# Mutating a helical minibinder against a bacterial calpastatin

The target is a bacterial protein annotated as calpastatin, and the sequence used here may represent a single domain of it.

Target sequence: MRPGGARLRAGYDGIIMTASFDLDRFVAAQAQIYNTALGEIRRGAKRSHWMWFIFPQIAGLGSSEMARRYAIASLDEARAYLAHPVLGARLRDCVAALQDLTGTSAEAVFGGIDALKLRSFLTLFVEAGGGGLFTAALDRWFGGEADAATLARLGPR

The starting binder has 69 residues and meets the target with two helices.

Starting design: QLTEAEIIRIEMAAYKRFWAVYDRAKRANGGRDPGMTWADEERFVNRAVRALRREAEARNRRRRRRRRR

A model of the two together, with the target as the first chain:
């Protein structure tokens, strides 16, 4: 019997016991914003606030309640996210839309702060086995330079 | 105390306040990135959340007094 931020079924609340992930939180959050986010990416100018829901980062980089709620807890959750029939498809569509842009930079599209979040996101999903699309995006937008803070959070792999 | 929905609204409002500041600073910097950091965002948002929570608690207290008549 053990507790924690997301773990096991004893009497203590809030514990996710095993490899069960609450990915539905992302499906729900995206229900009203996904088409807007994809459109802004396609136009090369992020205008509204959706980074947590569309390009999630590893837990521990942000401290607000929103950042903690939509953080990815582990490589296993990131892998489950990629395998999810809705979320995985949407993620690939958004990254593909980035790759369709020309003549711009991550700072121009996202602003300086959200460009850093994008690099953290791409680093996480490359490590999770997202494949050539994610590797190519990290290469194109950030010179292949992984986010050290994300790698530190994941530990040796 | 505040409901989960009230907390989410407050968090979103705090981020909207930061991004409005960011956008103004960007305009003042000729449209270029204003050099504000992820840590600056976190610091601002945390401070704004504390202020907004205090305001929400005060409004809830005033509503209780008005309903009592």
């Amino acid at each position: 019997m053990r507790p924690g931020g997301a773990r096991l079924r004893a009497g203590y609340d809030g514990i996710i016991m095993t490899a069960s992930f609450d990915l539905d939180r992302f499906v729900a959050a995206q229900a009203q914003i996904y088409n807007t986010a994809l459109g802004e990416i396609r136009r090369g100018a992020k205008r509204s606030h959706w980074m947590w829901f569309i390009f999630p980062q590893i837990a521990g980089l942000g401290s607000s309640e929103m950042a903690r709620r939509y953080a990815i807890a582990s490589l296993d959750e990131a892998r489950a996210y990629l395998a999810h029939p809705v979320l995985g498809a949407r993620l690939r569509d958004c990254v593909a839309a980035l790759q369709d842009l020309t003549g711009t930079s991550a700072e121009a599209v996202f602003g300086g702060i959200d460009a850093l979040k994008l690099r953290s996101f791409l680093t996480l999903f490359v490590e999770a086995g997202g494949g050539g699309l994610f590797t190519a995006a990290l290469d194109r937008w950030f010179g292949g330079e992984a986010d050290a803070a994300t790698l530190a959070r994941l530990g040796p792999r | 105390q505040l409901t989960e929905a009230e907390i989410i609204r407050i968090e979103m409002a705090a981020y909207k306040r930061f991004w409005a500041v960011y956008d103004r600073a960007k305009r003042a910097n000729g449209g270029r990135d204003p050099g504000m950091t992820w840590a600056d965002e976190e610091r601002f948002v945390n401070r704004a959340v504390r202020a907004l929570r205090r305001e929400a608690e005060a409004r809830n207290r005033r509503r209780r007094r008005r309903r009592r008549r």

The site on the target has aromatic residues at His49, Trp52 and Phe53, and a loop running from Leu61 through Gly62, Ser63 and Ser64 into a helix bearing Glu65, Met66 and Arg69. Another helical stretch presents Ile113, Asp114, Leu116 and Lys117.

All structures and binding outcomes below are computed predictions, not measurements. Each trial mutates the binder and is compared with the current lead, the best design up to that point, which is initially the starting design.

## Trial 1: Glu42 to Asn

Binder Glu42, in the second helix, rests against target Gly62 and hydrogen bonds to the backbone and side chain of Ser63. What the mutation to Asn produces is weaker predicted binding, so the lead stands. Asn keeps the Gly62 contact but loses the hydrogen bonds, and binder Met12 leaves target Trp52. A shorter, neutral side chain probably cannot replace the carboxylate at this loop.

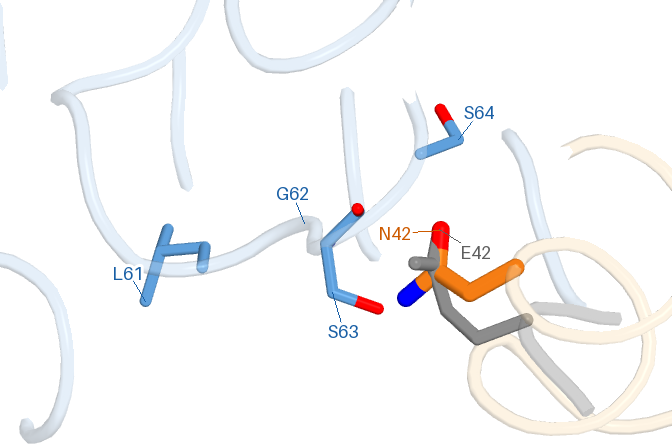
Glu42 to Asn beside target Gly62, Ser63 and Ser64, with the old side chain gray, the new one orange and target residues blue. In every panel, a dashed line is a polar contact in that particular model; the discussion ignores those that don't recur across predictions.

## Trial 2: Ile7 to Arg and Val49 to Glu

Neither Ile7, in the binder's first helix, nor Val49, in its second, touches the target steadily. The double variant shows a predicted gain in affinity and becomes the current lead. Glu49 lies against target Glu65 and hydrogen bonds to its backbone, while Arg7 sits near the like charge of target Arg69. That arginine gains a contact with binder Ile8 and a salt bridge with binder Glu11, which loses its own backbone bond to Glu65. The mutations arrive together, so neither can take the credit alone.

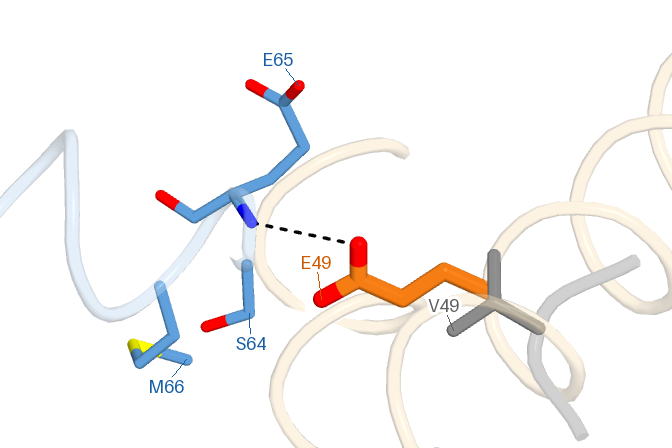
Val49 to Glu, with target Ser64, Glu65 and Met66.

## Trial 3: Trp19 to His

Binder Trp19, in the first helix, contacts target His49 and Asp114. The His variant behaves as a poorer binder in the model and is dropped. His19 touches and hydrogen bonds to target His49 but no longer reaches Asp114, and contacts with target Met66 and Arg69 are lost elsewhere. The large ring's coverage seems to be worth more than the new hydrogen bond.

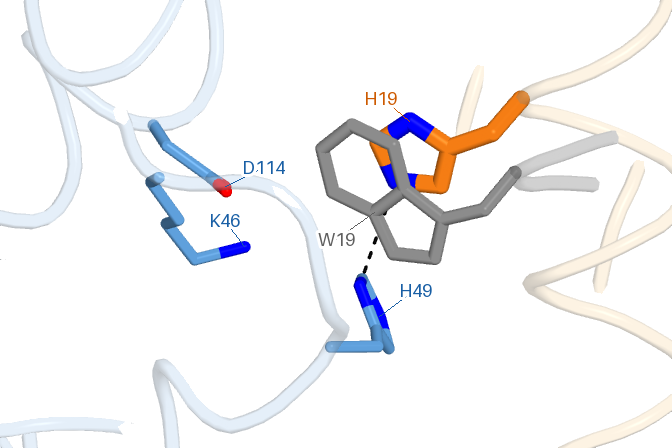
Trp19 to His, with target Lys46, His49 and Asp114.

## Trial 4: Arg7 to Phe

Binder Arg7 lies near target Arg69, positive beside positive. With Phe here, the predicted interaction is essentially unaffected, and Arg7 stays. The ring settles against target Glu65 and Arg69, and new hydrogen bonds reach Trp52 and the Met66 backbone. However, binder Ile8 and Glu11 both lose Arg69, so gains and losses may cancel.

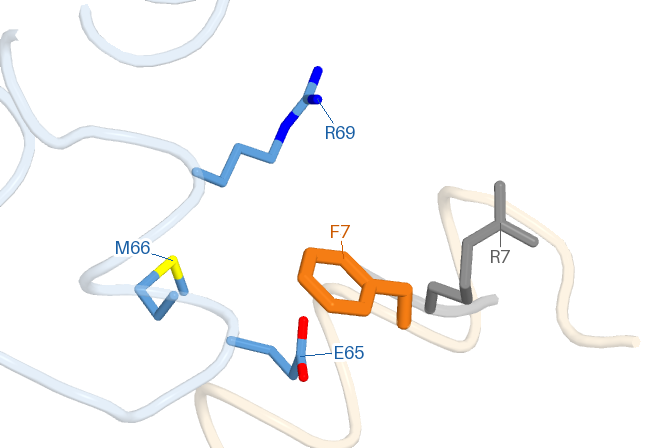
Arg7 to Phe, with target Glu65, Met66 and Arg69.

## Trial 5: Tyr22 to Phe

Binder Tyr22, in the first helix, leans on target Ile113. With Phe, the binder's modelled hold is about the same, and the lead keeps Tyr. Phe makes the same contact, suggesting that the ring serves this hydrophobic neighbor and the hydroxyl adds little.

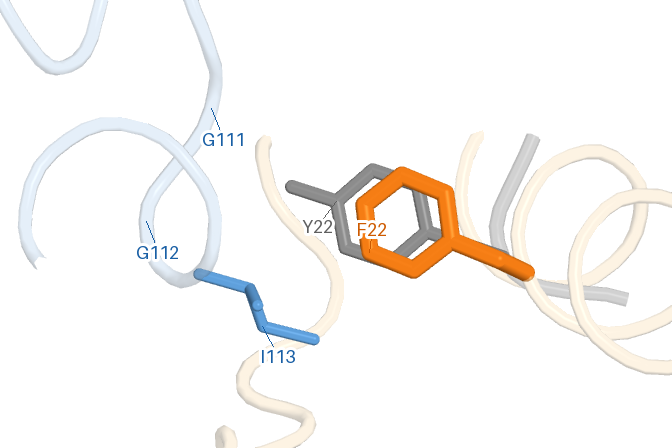
Tyr22 to Phe, with target Gly111, Gly112 and Ile113.

## Trial 6: Glu41 to Trp and Glu42 to Lys

In the second helix, binder Glu41 touches target Ile113 and forms a salt bridge with Lys117, close to the like charge of Asp114. Binder Glu42 meets target Gly62 and hydrogen bonds to Ser63 and the Ser64 backbone. Together the mutations produce far weaker predicted binding and are discarded. The variant cannot be placed reliably on the target. Losing both carboxylates is a plausible cause, but this trial cannot divide the blame.

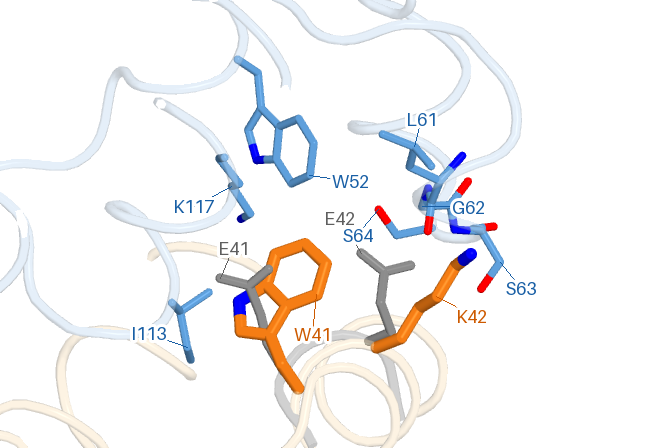
Glu41 to Trp and Glu42 to Lys, laid onto the earlier design's pose, with target Gly62, Ser63, Ser64, Ile113 and Lys117.

## Trial 7: Glu49 to Ser

Binder Glu49 touches target Glu65 and bonds to its backbone. The Ser variant shows little change in predicted affinity, and Glu49 remains. Ser makes no steady contact, but binder Arg7 forms a salt bridge with target Glu65, and binder Glu11 trades its Arg69 bridge for backbone bonds to Glu65 and Met66. These shifts apparently compensate.

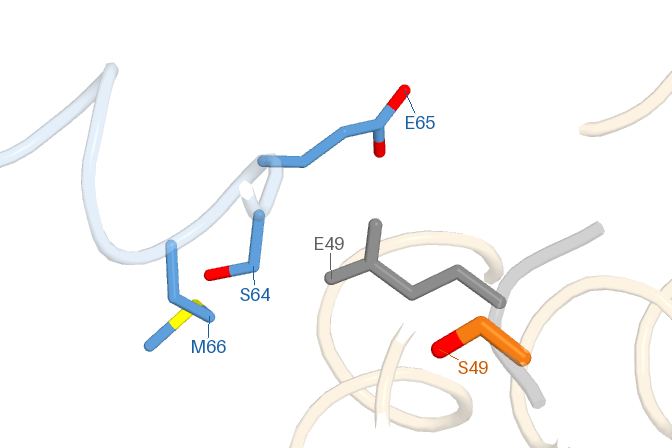
Glu49 to Ser, with target Ser64, Glu65 and Met66.

## Trial 8: Glu42 to Lys

Binder Glu42, hydrogen bonded to the target's serine loop, is now mutated alone. The Lys variant is modelled as a severely compromised binder, with no dependable placement, and is rejected. Backbone NH groups need an acceptor, and lysine's charged amine can only donate. This mutation is enough to account for trial 6, leaving the effect of Trp41 unknown.

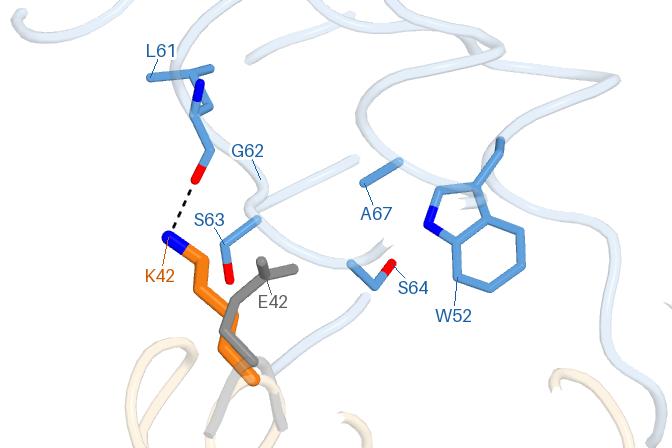
Glu42 to Lys, with target Leu61, Gly62, Ser63 and Ser64.

## Trial 9: Trp38 to Glu

Binder Trp38, in the second helix, nestles among target Leu61, Ile113, Leu116 and Lys117. With Glu here, the predicted interaction is strongly disfavored, so Trp stays. No trustworthy bound arrangement emerges. Even with Lys117 nearby, a carboxylate is probably a poor replacement for a broad ring in such hydrophobic surroundings.

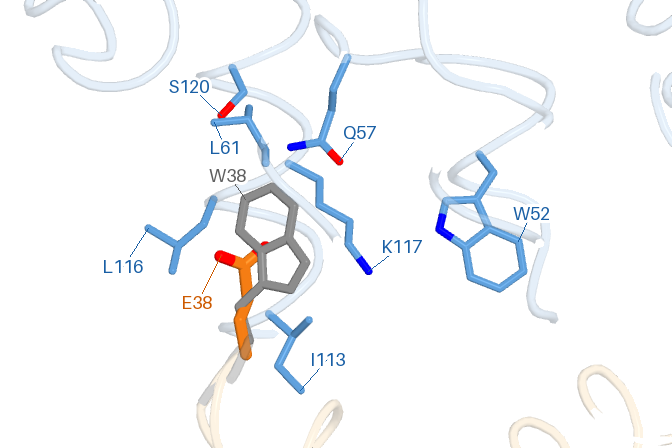
Trp38 to Glu, with target Leu61, Ile113, Leu116 and Lys117.

## Trial 10: Glu11 to Gly

Binder Glu11, in the first helix, touches target Met66 and the similarly charged Glu65, and forms a salt bridge with Arg69. With Gly, the predicted hold tightens, and this variant becomes the current lead. Gly11 only grazes the target, but binder Arg7 now touches Glu65, binder Arg53 forms a salt bridge with it, and binder Glu49 reaches target Ser64. Removing an acid beside Glu65 may relieve repulsion and make room for these partners.

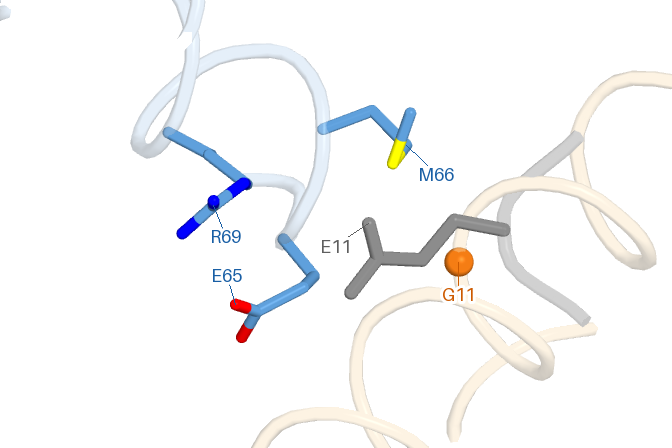
Glu11 to Gly, with target Glu65, Met66 and Arg69.

## Trial 11: Glu42 to Tyr

In the new lead, binder Glu42 still meets target Gly62 and hydrogen bonds to Ser63. Tyr produces much weaker predicted binding and is not kept. The ring touches target Gly62 and Ala67, but the Ser63 bonds vanish, as do binder Asp23's bond to target His49 and binder Asp33's contact with target Gly111. As with Asn and Lys, the missing carboxylate is the likely problem.

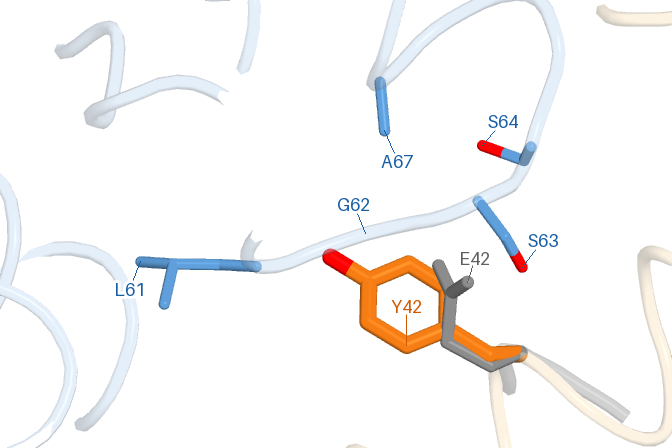
Glu42 to Tyr, with target Gly62, Ser63, Ser64 and Ala67.

## Trial 12: Glu49 to His

Binder Glu49 now lies against target Ser64 and Glu65, bonding to the latter's backbone. The His variant shows a large predicted loss in affinity, and the lead is unchanged. His only touches Glu65, which loses binder Arg7 and Arg53, while binder Trp19 loses target Trp52. Ser was tolerated without the backbone bond in an earlier lead, so the trouble may be a ring disturbing the arrangement around Glu65.

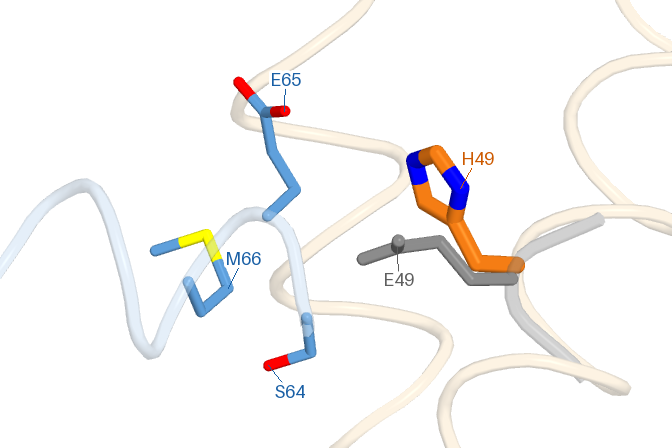
Glu49 to His, with target Ser64, Glu65 and Met66.

## Trial 13: Val45 to Glu

Binder Val45, a helical turn beyond Glu42, just brushes target Ser64. The Glu variant behaves as an improved binder in the model and becomes the current lead. Glu45 hydrogen bonds to Ser64, while binder Tyr15 leaves that serine to touch target His49 and bond to its backbone. Binder Trp19 gains target Ile113, and binder Arg7 eases away from Glu65. A longer, polar side chain probably suits the serine better, and the rearrangement may also help.

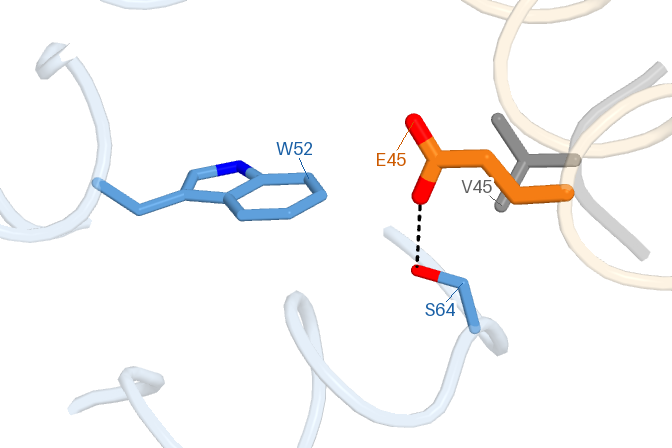
Val45 to Glu, with target Trp52 and Ser64.

## Trial 14: Met12 to Tyr

Binder Met12, in the first helix, touches target Phe53 and Met66. With Tyr, the predicted interaction is roughly unaffected, so Met stays. Tyr retains only Met66; elsewhere binder Asp33 gains target Gly111, and binder Glu4 loses its salt bridge to target Arg69. The position appears to allow some variety among large side chains.

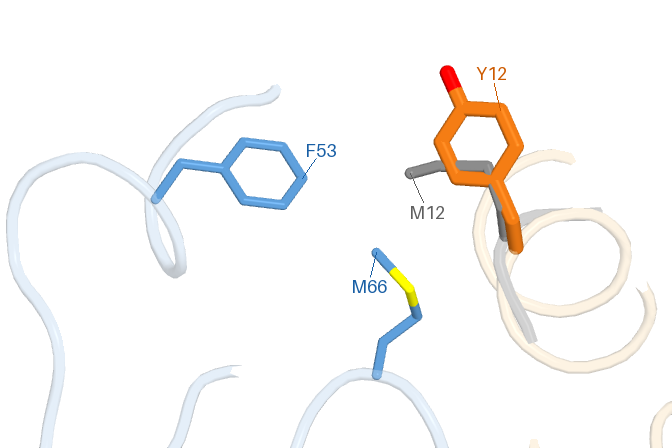
Met12 to Tyr, with target Phe53 and Met66.

## Trial 15: Trp38 to Tyr

Binder Trp38 still sits among target Leu61, Ile113, Leu116 and Lys117. With Tyr, the computed hold is about unchanged, and the lead keeps Trp. Tyr gives up the aliphatic contacts but keeps Lys117, touches target Trp52 and hydrogen bonds to Gln57. Unlike Glu, another aromatic residue seems able to find adequate partners here.

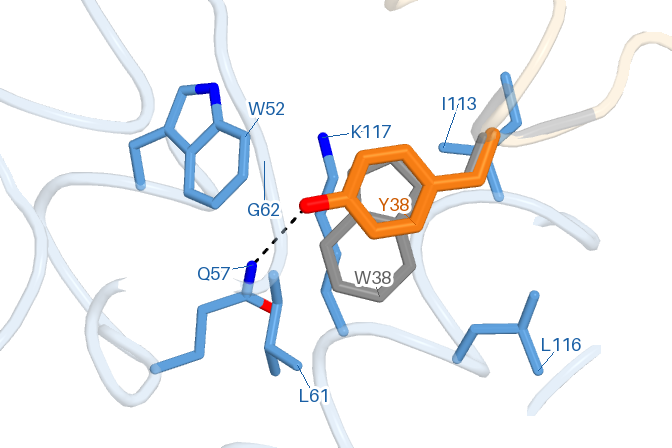
Trp38 to Tyr, with target Trp52, Gln57, Leu61, Ile113, Leu116 and Lys117.

## Trial 16: Tyr15 to Asp and Glu41 to Val

Binder Tyr15, in the first helix, contacts target His49, Trp52, Phe53 and Met66 and bonds to the His49 backbone. Binder Glu41 pairs with target Lys117. The mutations produce far weaker predicted binding and are dropped. The model finds no convincing placement. Putting a small acid in an aromatic patch and removing a salt bridge could each contribute.

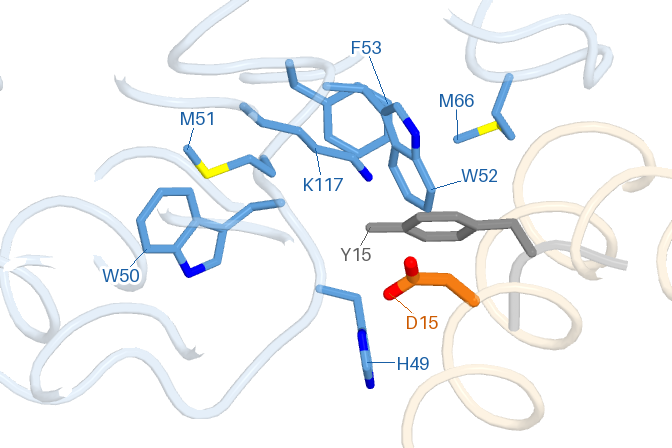
Tyr15 to Asp, with target His49, Trp52, Phe53 and Met66.

## Trial 17: Phe18 to Ile and Glu45 to Arg

Binder Phe18, in the first helix, rests on target Ile113, and binder Glu45 bonds to target Ser64. This variant shows a steep predicted loss in affinity and is rejected. Its position on the target is uncertain. Ile may offer too little surface, or Arg may be unsuited to a loop that favors acceptors; neither is tested alone.

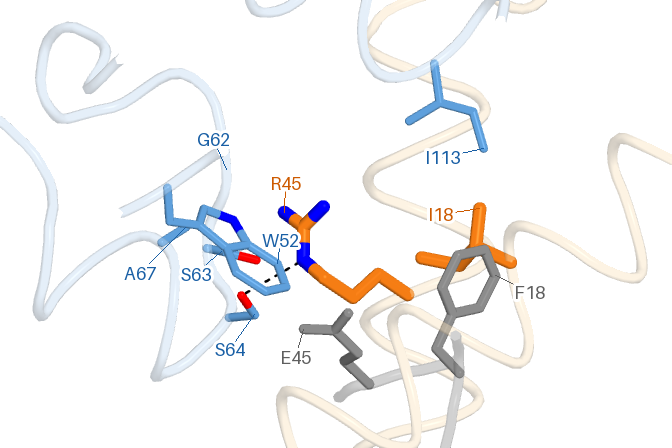
Phe18 to Ile and Glu45 to Arg, with target Ser63, Ser64 and Ile113.

## Trial 18: Arg7 to Met and Tyr15 to Leu

Binder Arg7 makes only glancing contact with target Glu65, while binder Tyr15 spans the patch from target His49 to Met66. The variant is modelled as a weaker binder, and the lead stands. Met7 touches Glu65. Leu15 keeps His49 and Trp52 but loses Phe53, Met66 and the backbone bond, and binder Asp23 loses a contact with target His49. The smaller residue at 15 is the likelier cause, though it is not isolated.

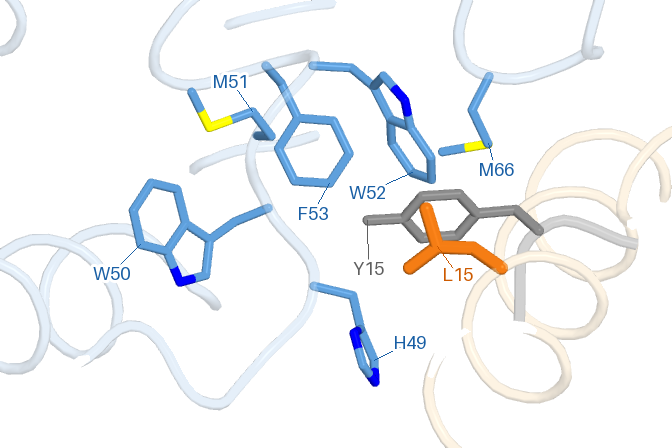
Tyr15 to Leu, with target His49, Trp52, Phe53 and Met66.

## Trial 19: Trp19 to His and Trp38 to Met

Binder Trp19 covers target His49, Ile113 and Asp114, and binder Trp38 meets Leu61, Ile113, Leu116 and Lys117. With both replaced, the predicted interaction is strongly disfavored, and the tryptophans stay. His19 retains only His49, and Met38 only Leu116 and Lys117. Binder Tyr15 and Asp23 also lose their bonds to target His49. His19 alone hurt an earlier lead, and losing a second large ring may compound the damage.

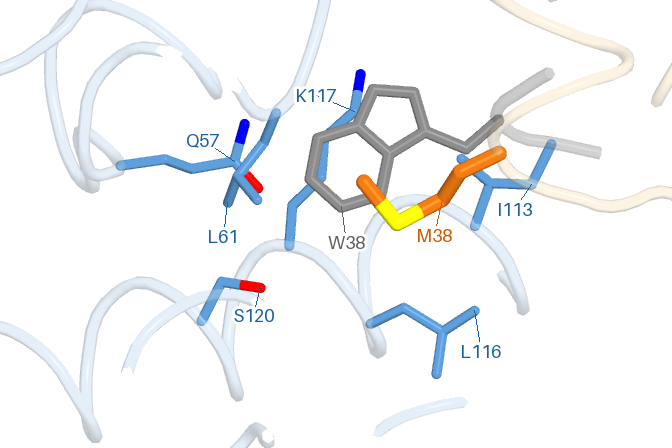
Trp38 to Met, with target Leu61, Ile113, Leu116 and Lys117.

## The resulting design

The best design is the lead from trial 13, carrying Ile7 to Arg, Glu11 to Gly, Val45 to Glu and Val49 to Glu. It is predicted to bind far better than the starting design, and its interface is modelled with confidence.

Final design: QLTEAERIRIGMAAYKRFWAVYDRAKRANGGRDPGMTWADEERFENRAERALRREAEARNRRRRRRRRR

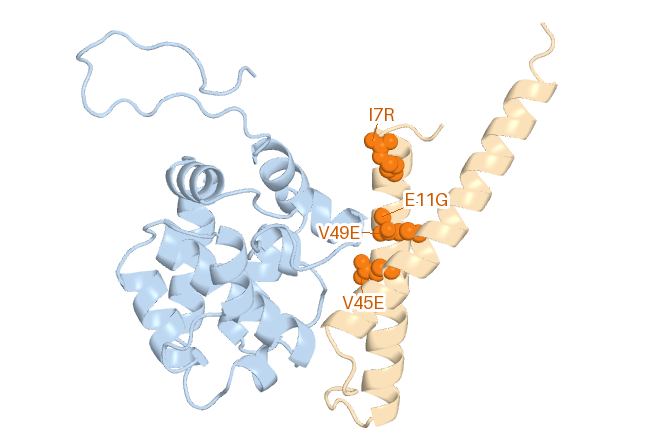
The whole final complex, with the target pale blue, the binder pale orange and side chains that differ from the start as orange spheres.

## What this target wants from a binder

The predictions favor acidic hydrogen bond acceptors facing the target's Ser63 and Ser64. Binder Glu42 is the clearest case, since Asn, Lys and Tyr all fare worse. Glu45 improves on Val, and binder Asn46 also bonds to Ser63.

They also favor large aromatic side chains beside that loop. Binder Tyr15 covers target His49, Trp52, Phe53 and Met66, while binder Phe18, Trp19, Tyr22 and Trp38 gather around target Ile113. Phe can serve at 22 and Tyr at 38, but Glu at 38 and His at 19 are best avoided. The evidence for keeping Tyr15, Phe18 and the salt bridge from binder Glu41 to target Lys117 comes only from paired mutations.

Near target Glu65, the predictions prefer Gly to Glu at binder position 11 and accept Glu or, in an earlier lead, Ser at 49, but not His. Binder positions 7 and 12 appear more forgiving. Throughout, the model favors preserving the serine hydrogen bonds and aromatic coverage over adding a contact at their expense.